Designing a nanobody against a DUF192 domain-containing protein

The target, a DUF192 domain-containing protein from Candidatus Levybacteria, presents a site of strands and loops where oily side chains lie among lysines and arginines. A binder has to cover the nonpolar surface without stranding those charges away from water. Nothing here comes from binding experiments: every structure and outcome is a computed prediction.

The target sequence: MYNEIMIKNISKNTIISMDFNLLKDFWNKSKGLINSNIPKTIVFYTRFGIHTFGMKYPIDVIVADKKFKVIAISESLKPNRIFLWKKKGNLVIELEKDVILKTQTEINDFLELNL

The starting nanobody, which is the first lead: QVQLVESGGGLVQAGGSLRLSCAVSGRSVSRYGSGWFRQAPGKEREFVAGISSDGASTYVADSAKGRFTISRDNAKNSVYLQMDSLKPEDTALYYCAAGRDDGDDKRGGSFVLDYWGQGTQVTVSS

Predicted complex (target, then binder):
């Protein structure tokens, strides 16, 4: 048995990311993509929103609930923005831009990932 | 085009109350979801409370739940944050923000905050 770090959209049978970094502490969550010139997939928990202050490039964002159901998305979220969602969900996946489009990810899709 | 101006901050004793106001100009406030954020020195800006463009949904951060209430007055084109039972850890610069609520079907009821005010200082003494 091995741990898979892949993120799949099982509703669409697409692969969102081949790997990801799970940010478990507060300080590292804030500095993930902010301090990087090269986008990579970051996964973390937050209850109500994210911001992109300090970012240098747009990103895609997927928010899911505890059952890995997509409850919110933001395609090409620009730097210096705040993104909020109404539905209850706290799992956030930050991705390079266009991944949502390429994987056909939509609200209510179900994801598979090992946390 | 859209400008947000916060007011109502000041110095207050712990346990006291303040009401922050955010006057919106340039467009009707009912076109936007709005929120309040705060930033203490040396900390990152954090979400405090939000209200959807139709006014039907409000959100309050856990740190403020039961103590703070967000509301909106379309006739005065303003968003409010009622802050009760204030604590010293509520000391911060409070910002109002607003943005399009495009989050029905495509984005899951979410919005992006494009417009920001300059902030109003709240200081809570022991």
């Amino acid at each position: 048995m091995y741990n898979e770090i892949m993120i799949k959209n099982i509703s669409k049978n697409t692969i969102i990311s081949m790997d990801f970094n799970l940010l478990k502490d507060f300080w590292n969550k804030s500095k993930g993509l902010i301090n990087s010139n090269i986008p990579k997939t970051i996964v973390f928990y937050t209850r109500f929103g994210i911001h992109t202050f300090g970012m240098k490039y747009p990103i895609d964002v997927i928010v899911a609930d505890k059952k890995f159901k997509v409850i919110a998305i933001s395609e090409s979220l620009k730097p210096n923005r705040i993104f909020l969602w109404k539905k209850k969900g706290n799992l956030v996946i930050e991705l390079e831009k266009d991944v949502i489009l390429k994987t056909q990810t939509e609200i209510n899709d179900f994801l598979e990932l090992n946390l | 085009q859209v400008q947000l101006v916060e007011s109502g901050g000041g110095l207050v004793q712990a346990g006291g109350s303040l009401r922050l106001s955010c006057a919106v100009s340039g467009r009707s406030v009912s076109r936007y979801g709005s929120g309040w954020f705060r930033q203490a020195p040396g900390k990152e800006r954090e979400f405090v409370a939000g209200i959807s463009s139709d006014g039907a949904s409000t959100y309050v951060a856990d740190s403020a739940k039961g103590r703070f209430t967000i509301s909106r007055d379309n006739a005065k084109n303003s968003v409010y944050l009622q802050m009760d039972s204030l604590k010293p850890e509520d000391t911060a610069l409070y910002y109002c923000a607003a943005g399009r609520d495009d989050g029905d079907d495509k984005r899951g009821g979410s919005f992006v905050l494009d417009y920001w005010g300059q902030g109003t200082q709240v200081t809570v003494s022991s």

Residues are numbered sequentially along each chain, without an antibody numbering scheme. Every substitution is in the binder, and each trial is compared with the current lead.

1. K106L replaces a charged lysine in CDR3, the third binding loop, with nonpolar leucine. The starting design has no reliable modelled pose, so its residues have no contacts to assign. Is the variant a stronger binder? No, it is predicted to be weaker. Its placement is also uncertain, so contacts cannot explain the loss.

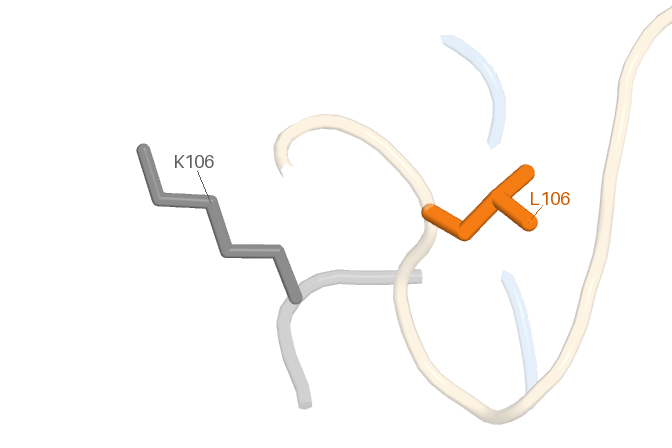
K106L, with the old binder overlaid on the new pose and no target residue near enough to draw; close-ups show old side chains in grey, new ones in orange and target residues in blue. Here and below, any dashes link polar atoms that lie close in one sampled model; a bond that most other predictions lack is treated as absent in the text.

2. G108S adds a small polar side chain to CDR3, where the glycine has no established partner. Could it weaken the interaction? Yes, the prediction is that it does. The pose remains unsettled. Glycine can adopt backbone shapes that other residues resist, and the loop may need that freedom.

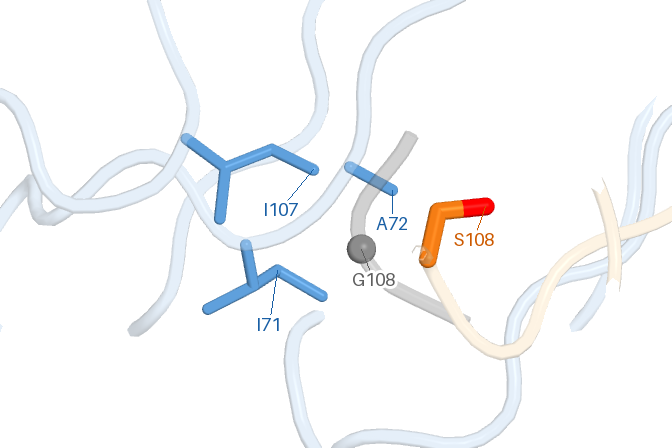
G108S with target I71, A72 and I107.

3. Y59L trades a CDR2 tyrosine, whose contacts are undefined, for leucine. Is complex formation favoured or disfavoured? Neither; the computed outcome is about the same, and the lead stays. With neither version reliably docked, this says little about what the position needs.

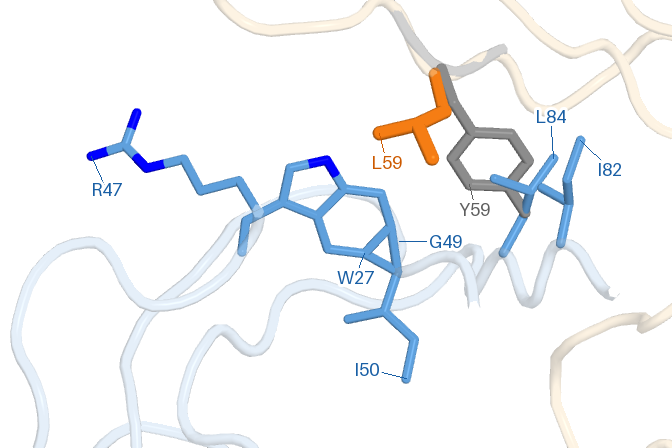
Y59L, with the old binder overlaid on the new pose, and target W27, R47, I50, I82 and L84.

4. G108L puts a branched hydrocarbon in place of the same unplaced CDR3 glycine. Is affinity expected to increase? No, a decrease is expected, and no dependable pose emerges. A greasy side chain evidently does not solve the problem seen with a polar one.

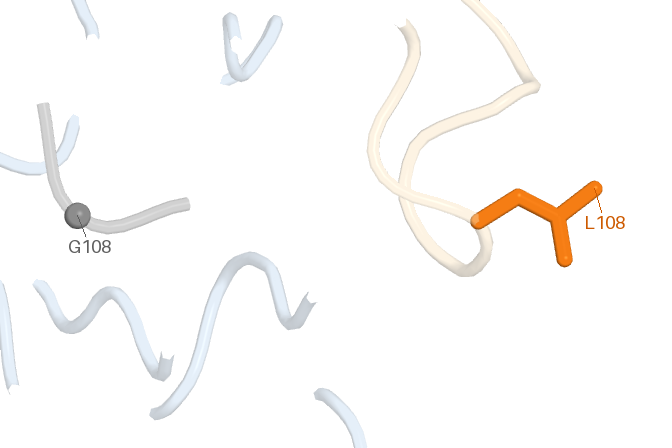
G108L, with the old binder overlaid on the new pose and no target residue near enough to draw.

5. D101K/D105P/G108D reverses one CDR3 charge, swaps another for rigid proline and adds an acid at the glycine. None of the old residues has a known partner. Does this loosen the binder's hold? Yes, the modelled hold is reduced. Docking stays ambiguous, and the loss cannot be pinned on one substitution.

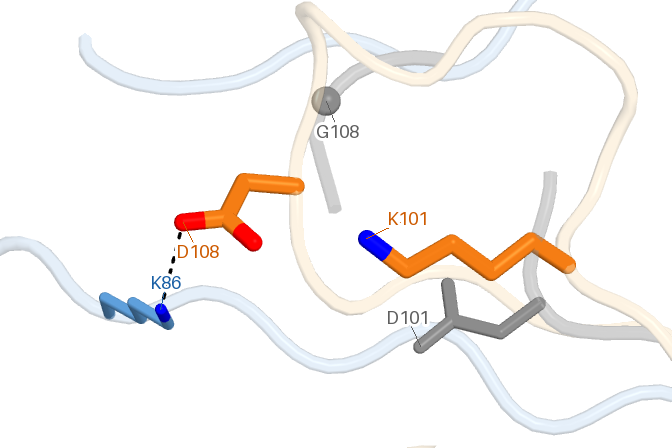
G108D and D101K, with the old binder overlaid on the new pose, and target K86.

6. S110F/V112I/D114L makes the end of CDR3, a stretch with no assigned contacts, bulkier and more hydrophobic. Does it make a stronger binder? No, a weaker one is predicted, again without a trustworthy pose. Extra nonpolar surface generally pays only when it fits against something.

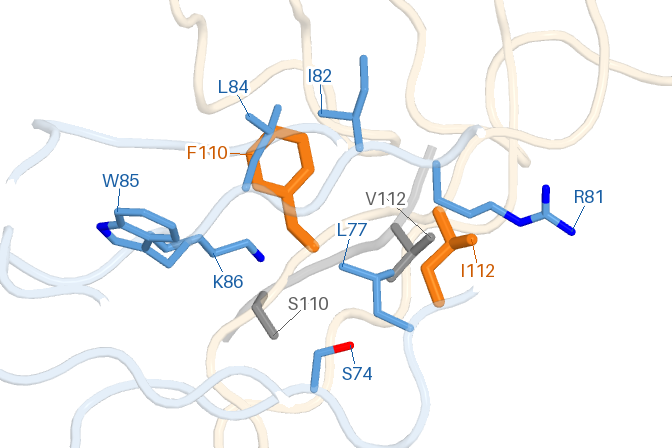
S110F and V112I with target L77, R81, I82, L84 and W85.

7. S110E replaces a small CDR3 serine, with no defined contact, by a longer, negatively charged glutamate. Might the interaction suffer? Yes, it is predicted to weaken. The target's basic residues could in principle pair with an acid, but there is no credible pose to show such a pairing.

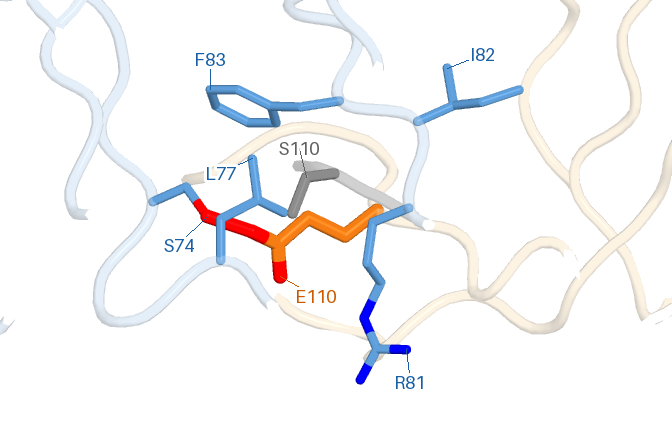
S110E, with the old binder overlaid on the new pose, and target S74, L77, R81, I82 and F83.

8. Y59H/R107F/S110I shrinks the CDR2 ring and turns two polar CDR3 residues hydrophobic, all at positions without established contacts. Does this favour or disfavour the complex? The calculation disfavours it, and the placement remains doubtful. This is another loss involving a larger residue at 110, although either of the other substitutions could be responsible.

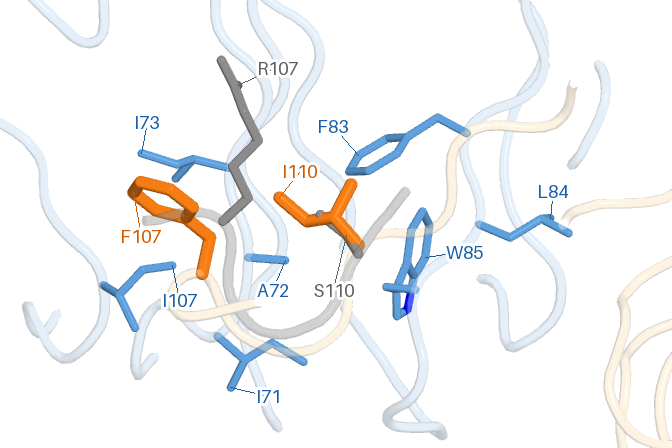
S110I and R107F with target I71, I73, F83, W85 and I107.

9. G108D tests the aspartate alone, in place of the CDR3 glycine whose surroundings are unresolved. Should affinity rise? No, it is expected to fall. There is still no firm pose, but this substitution is now seen to be unfavourable without its companions from trial 5.

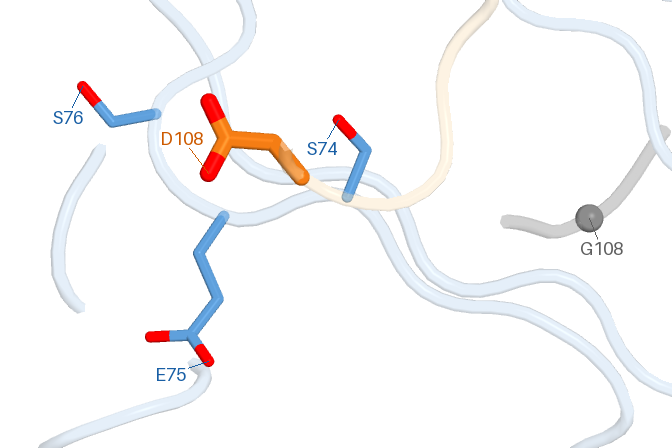
G108D, with the old binder overlaid on the new pose, and target S74, E75 and S76.

10. Y59D/L113F/D114N puts an acid in CDR2, while in CDR3 it enlarges a leucine and neutralises an aspartate. The old residues have no dependable contacts. Is the grip on the target reduced? Yes, according to the prediction. The variant finds no clear docking position, leaving the cause open.

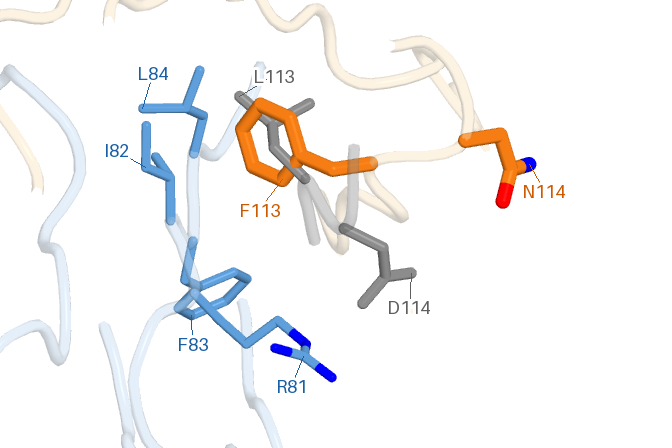
L113F and D114N with target R81, I82, F83 and L84.

11. G108Y gives the CDR3 glycine, still without a known partner, a large aromatic ring. Is this variant the stronger binder? No, it is modelled as weaker, with an uncertain pose. Polar, aliphatic, acidic and aromatic replacements all lose here, suggesting that the loop needs glycine's flexibility or its lack of bulk.

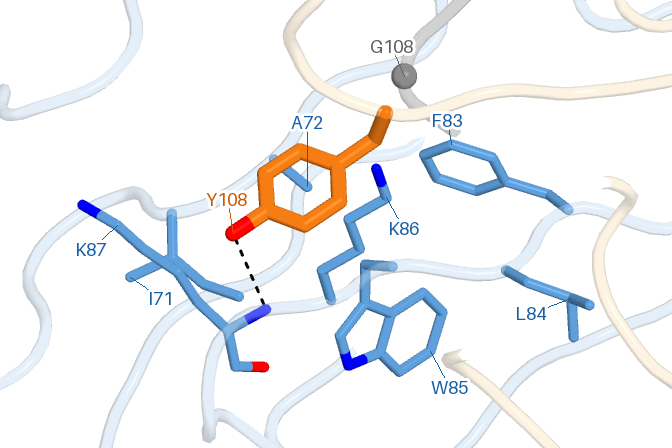
G108Y, with the old binder overlaid on the new pose, and target I71, F83, W85, K86 and K87.

12. S28G/S34A/S110A removes hydroxyl groups from two serines in CDR1 and one in CDR3, none with assigned contacts. Could this weaken the interaction? That is unlikely: predicted binding is far stronger, and the variant becomes the current lead. A defined pose appears, with binder A110 nestled against target F83 and W85, while binder G28 and A34 make no lasting contact. A methyl group plausibly suits this aromatic patch better than a hydroxyl or the larger side chains tried earlier. The CDR1 substitutions may also help by shaping the binder, so no single change can take the credit.

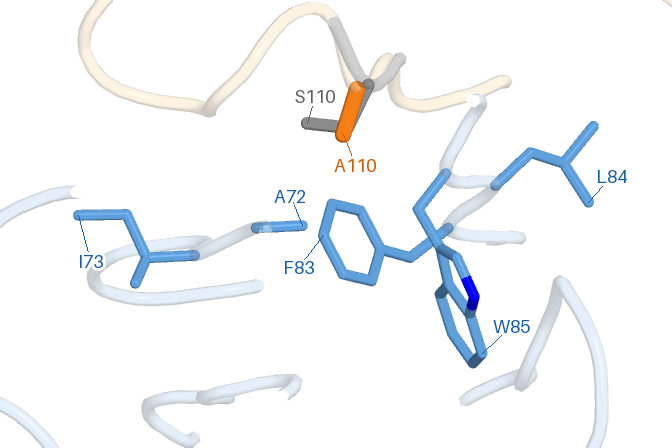
S110A with target A72, I73, F83, L84 and W85.

13. K106W introduces tryptophan at a CDR3 lysine that only grazes target I73 and I107 in the current lead. Is complex formation helped or hindered? It is strongly hindered in the prediction, and the well-defined pose disappears. Such light contacts do not explain so large a loss. Since leucine also lost here, the loop may prefer a flexible, charged residue that is comfortable in water.

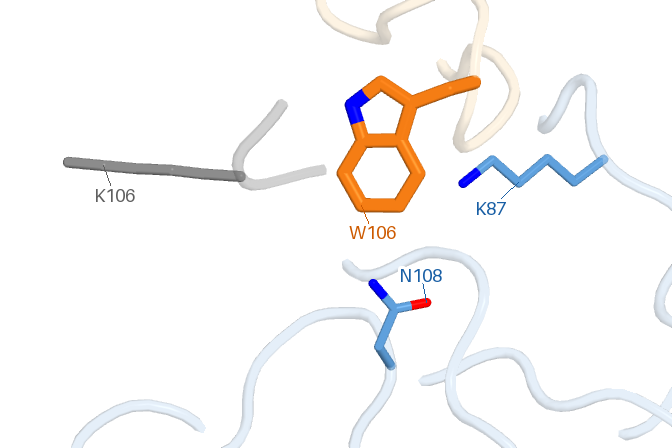
K106W, with the variant overlaid on the earlier design's pose, and target K87 and N108.

14. D101L/G109P/F111Y alters three CDR3 residues near target K86. Binder D101 forms a salt bridge with that lysine and G109 brushes it. Binder F111 rests against target K86 and L84, and shares a backbone hydrogen bond with L84. Is higher affinity expected? No, a large drop is expected. The pose shifts: binder L101 has no steady partner, P109 skims target L84 and W85, and Y111 keeps only the packing on L84. Binder F47 also parts from target F48 and L84, and binder Y59 from F48. Losing both a charge pair and a backbone bond probably contributes, though the substitutions are not tested separately.

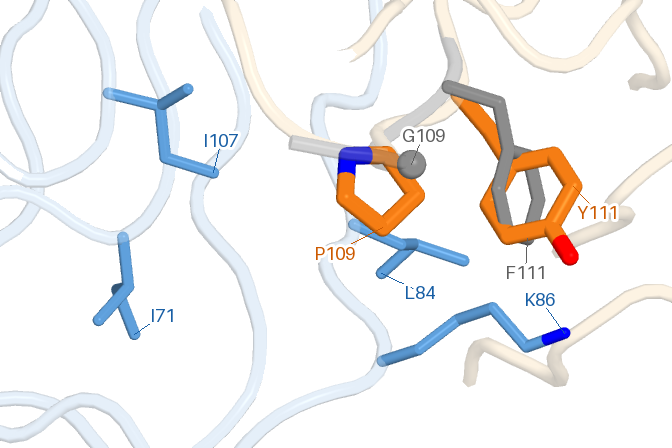
F111Y and G109P with target I71, L84, K86 and I107.

15. S57Y enlarges a CDR2 serine that makes only glancing contact with target K86. Does it reduce how well the binder holds on? No, the predicted hold becomes firmer, and this variant is now the current lead. Binder Y57 packs against K86. Lysine has a long hydrocarbon stem beneath its charge, and a flat ring can probably cover it as serine cannot.

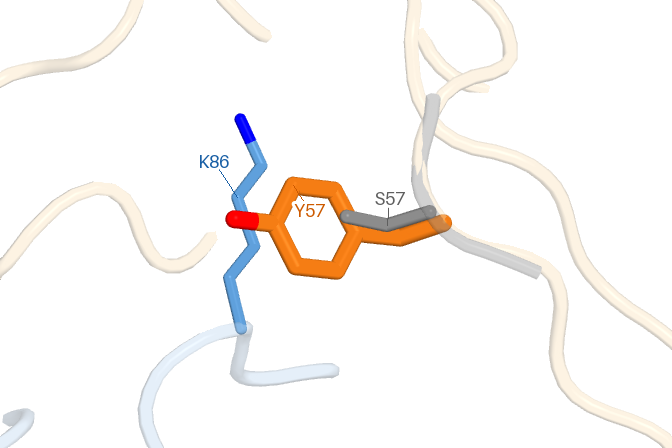
S57Y with target K86.

16. S52G/G108D/L113G removes two side chains and adds an acid. Binder S52 in CDR2 lightly touches target K86, and G108 in CDR3 skirts target I71, K87 and I107. Binder L113, also in CDR3, lies against target I82 and L84, with a backbone hydrogen bond to I82. Is the result a stronger binder? No, it is predicted to be far weaker, and the lead stands. Binder G52 has no stable contact, G113 keeps the backbone bond but loses the packing, and D108 gains a backbone bond to target I73. In the shifted pose, binder F37 meets target H51 and binder D114 forms a salt bridge with target R81. Meanwhile, binder Y59 and G109 lose hydrogen bonds to target W85 and K86, respectively. The new contacts apparently cannot offset these losses, but the blame cannot be divided among the substitutions.

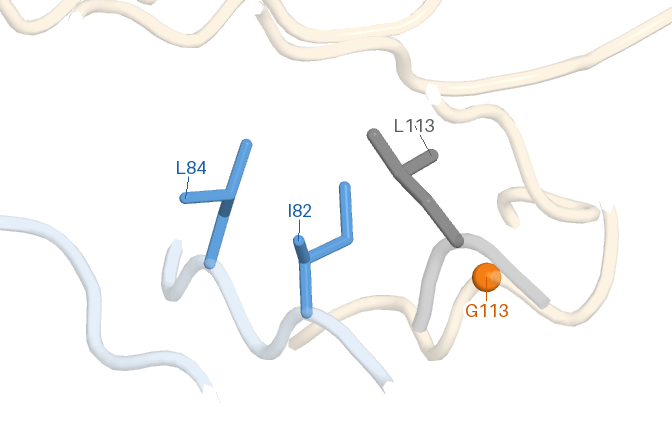
L113G with target I82 and L84.

The best design overall carries S28G/S34A/S57Y/S110A. It has a confidently modelled interface and is predicted to bind far better than the start.

The final sequence: QVQLVESGGGLVQAGGSLRLSCAVSGRGVSRYGAGWFRQAPGKEREFVAGISSDGAYTYVADSAKGRFTISRDNAKNSVYLQMDSLKPEDTALYYCAAGRDDGDDKRGGAFVLDYWGQGTQVTVSS

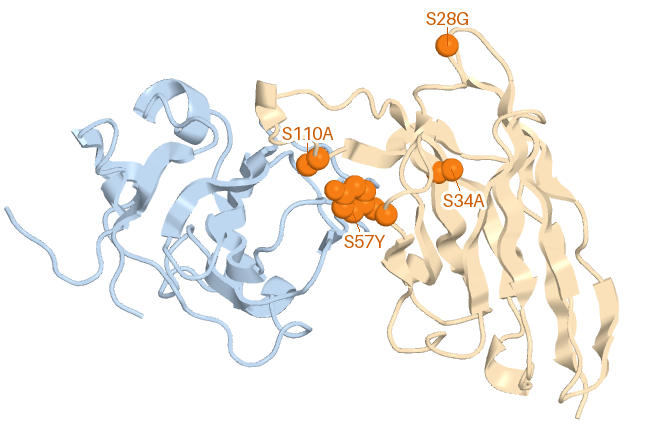
The final complex, with the target pale blue, the binder pale orange and side chains that differ from the start as orange spheres.

The predictions favour a CDR3 that lies along the target's strands. The backbones of binder R107, F111 and L113 hydrogen-bond to those of target I73, L84 and I82, respectively. Hydrophobic side chains reinforce this pairing: binder F111 and L113 cover target L84, V112 meets target L77 and R81, and small, nonpolar A110 fits against target F83 and W85. The binder's framework aromatics F37, F47 and W116 together cover target F48, F53 and I82. Binder Y59 packs on target F48 and L84 and hydrogen-bonds to the backbone of W85.

Around target K86, the models favour an acid at binder position 101 and an aromatic ring at 57. Binder D62 pairs with target R47, although binder K65 puts a like charge nearby, which no trial addresses. The predictions argue against replacing binder G108, putting large hydrophobic residues at 106 or adding glutamate at 110. Less certainly, because the evidence comes from combined substitutions, they also discourage hydrophobic bulk at 110, removing the acid at 101 and stripping the side chain from 113.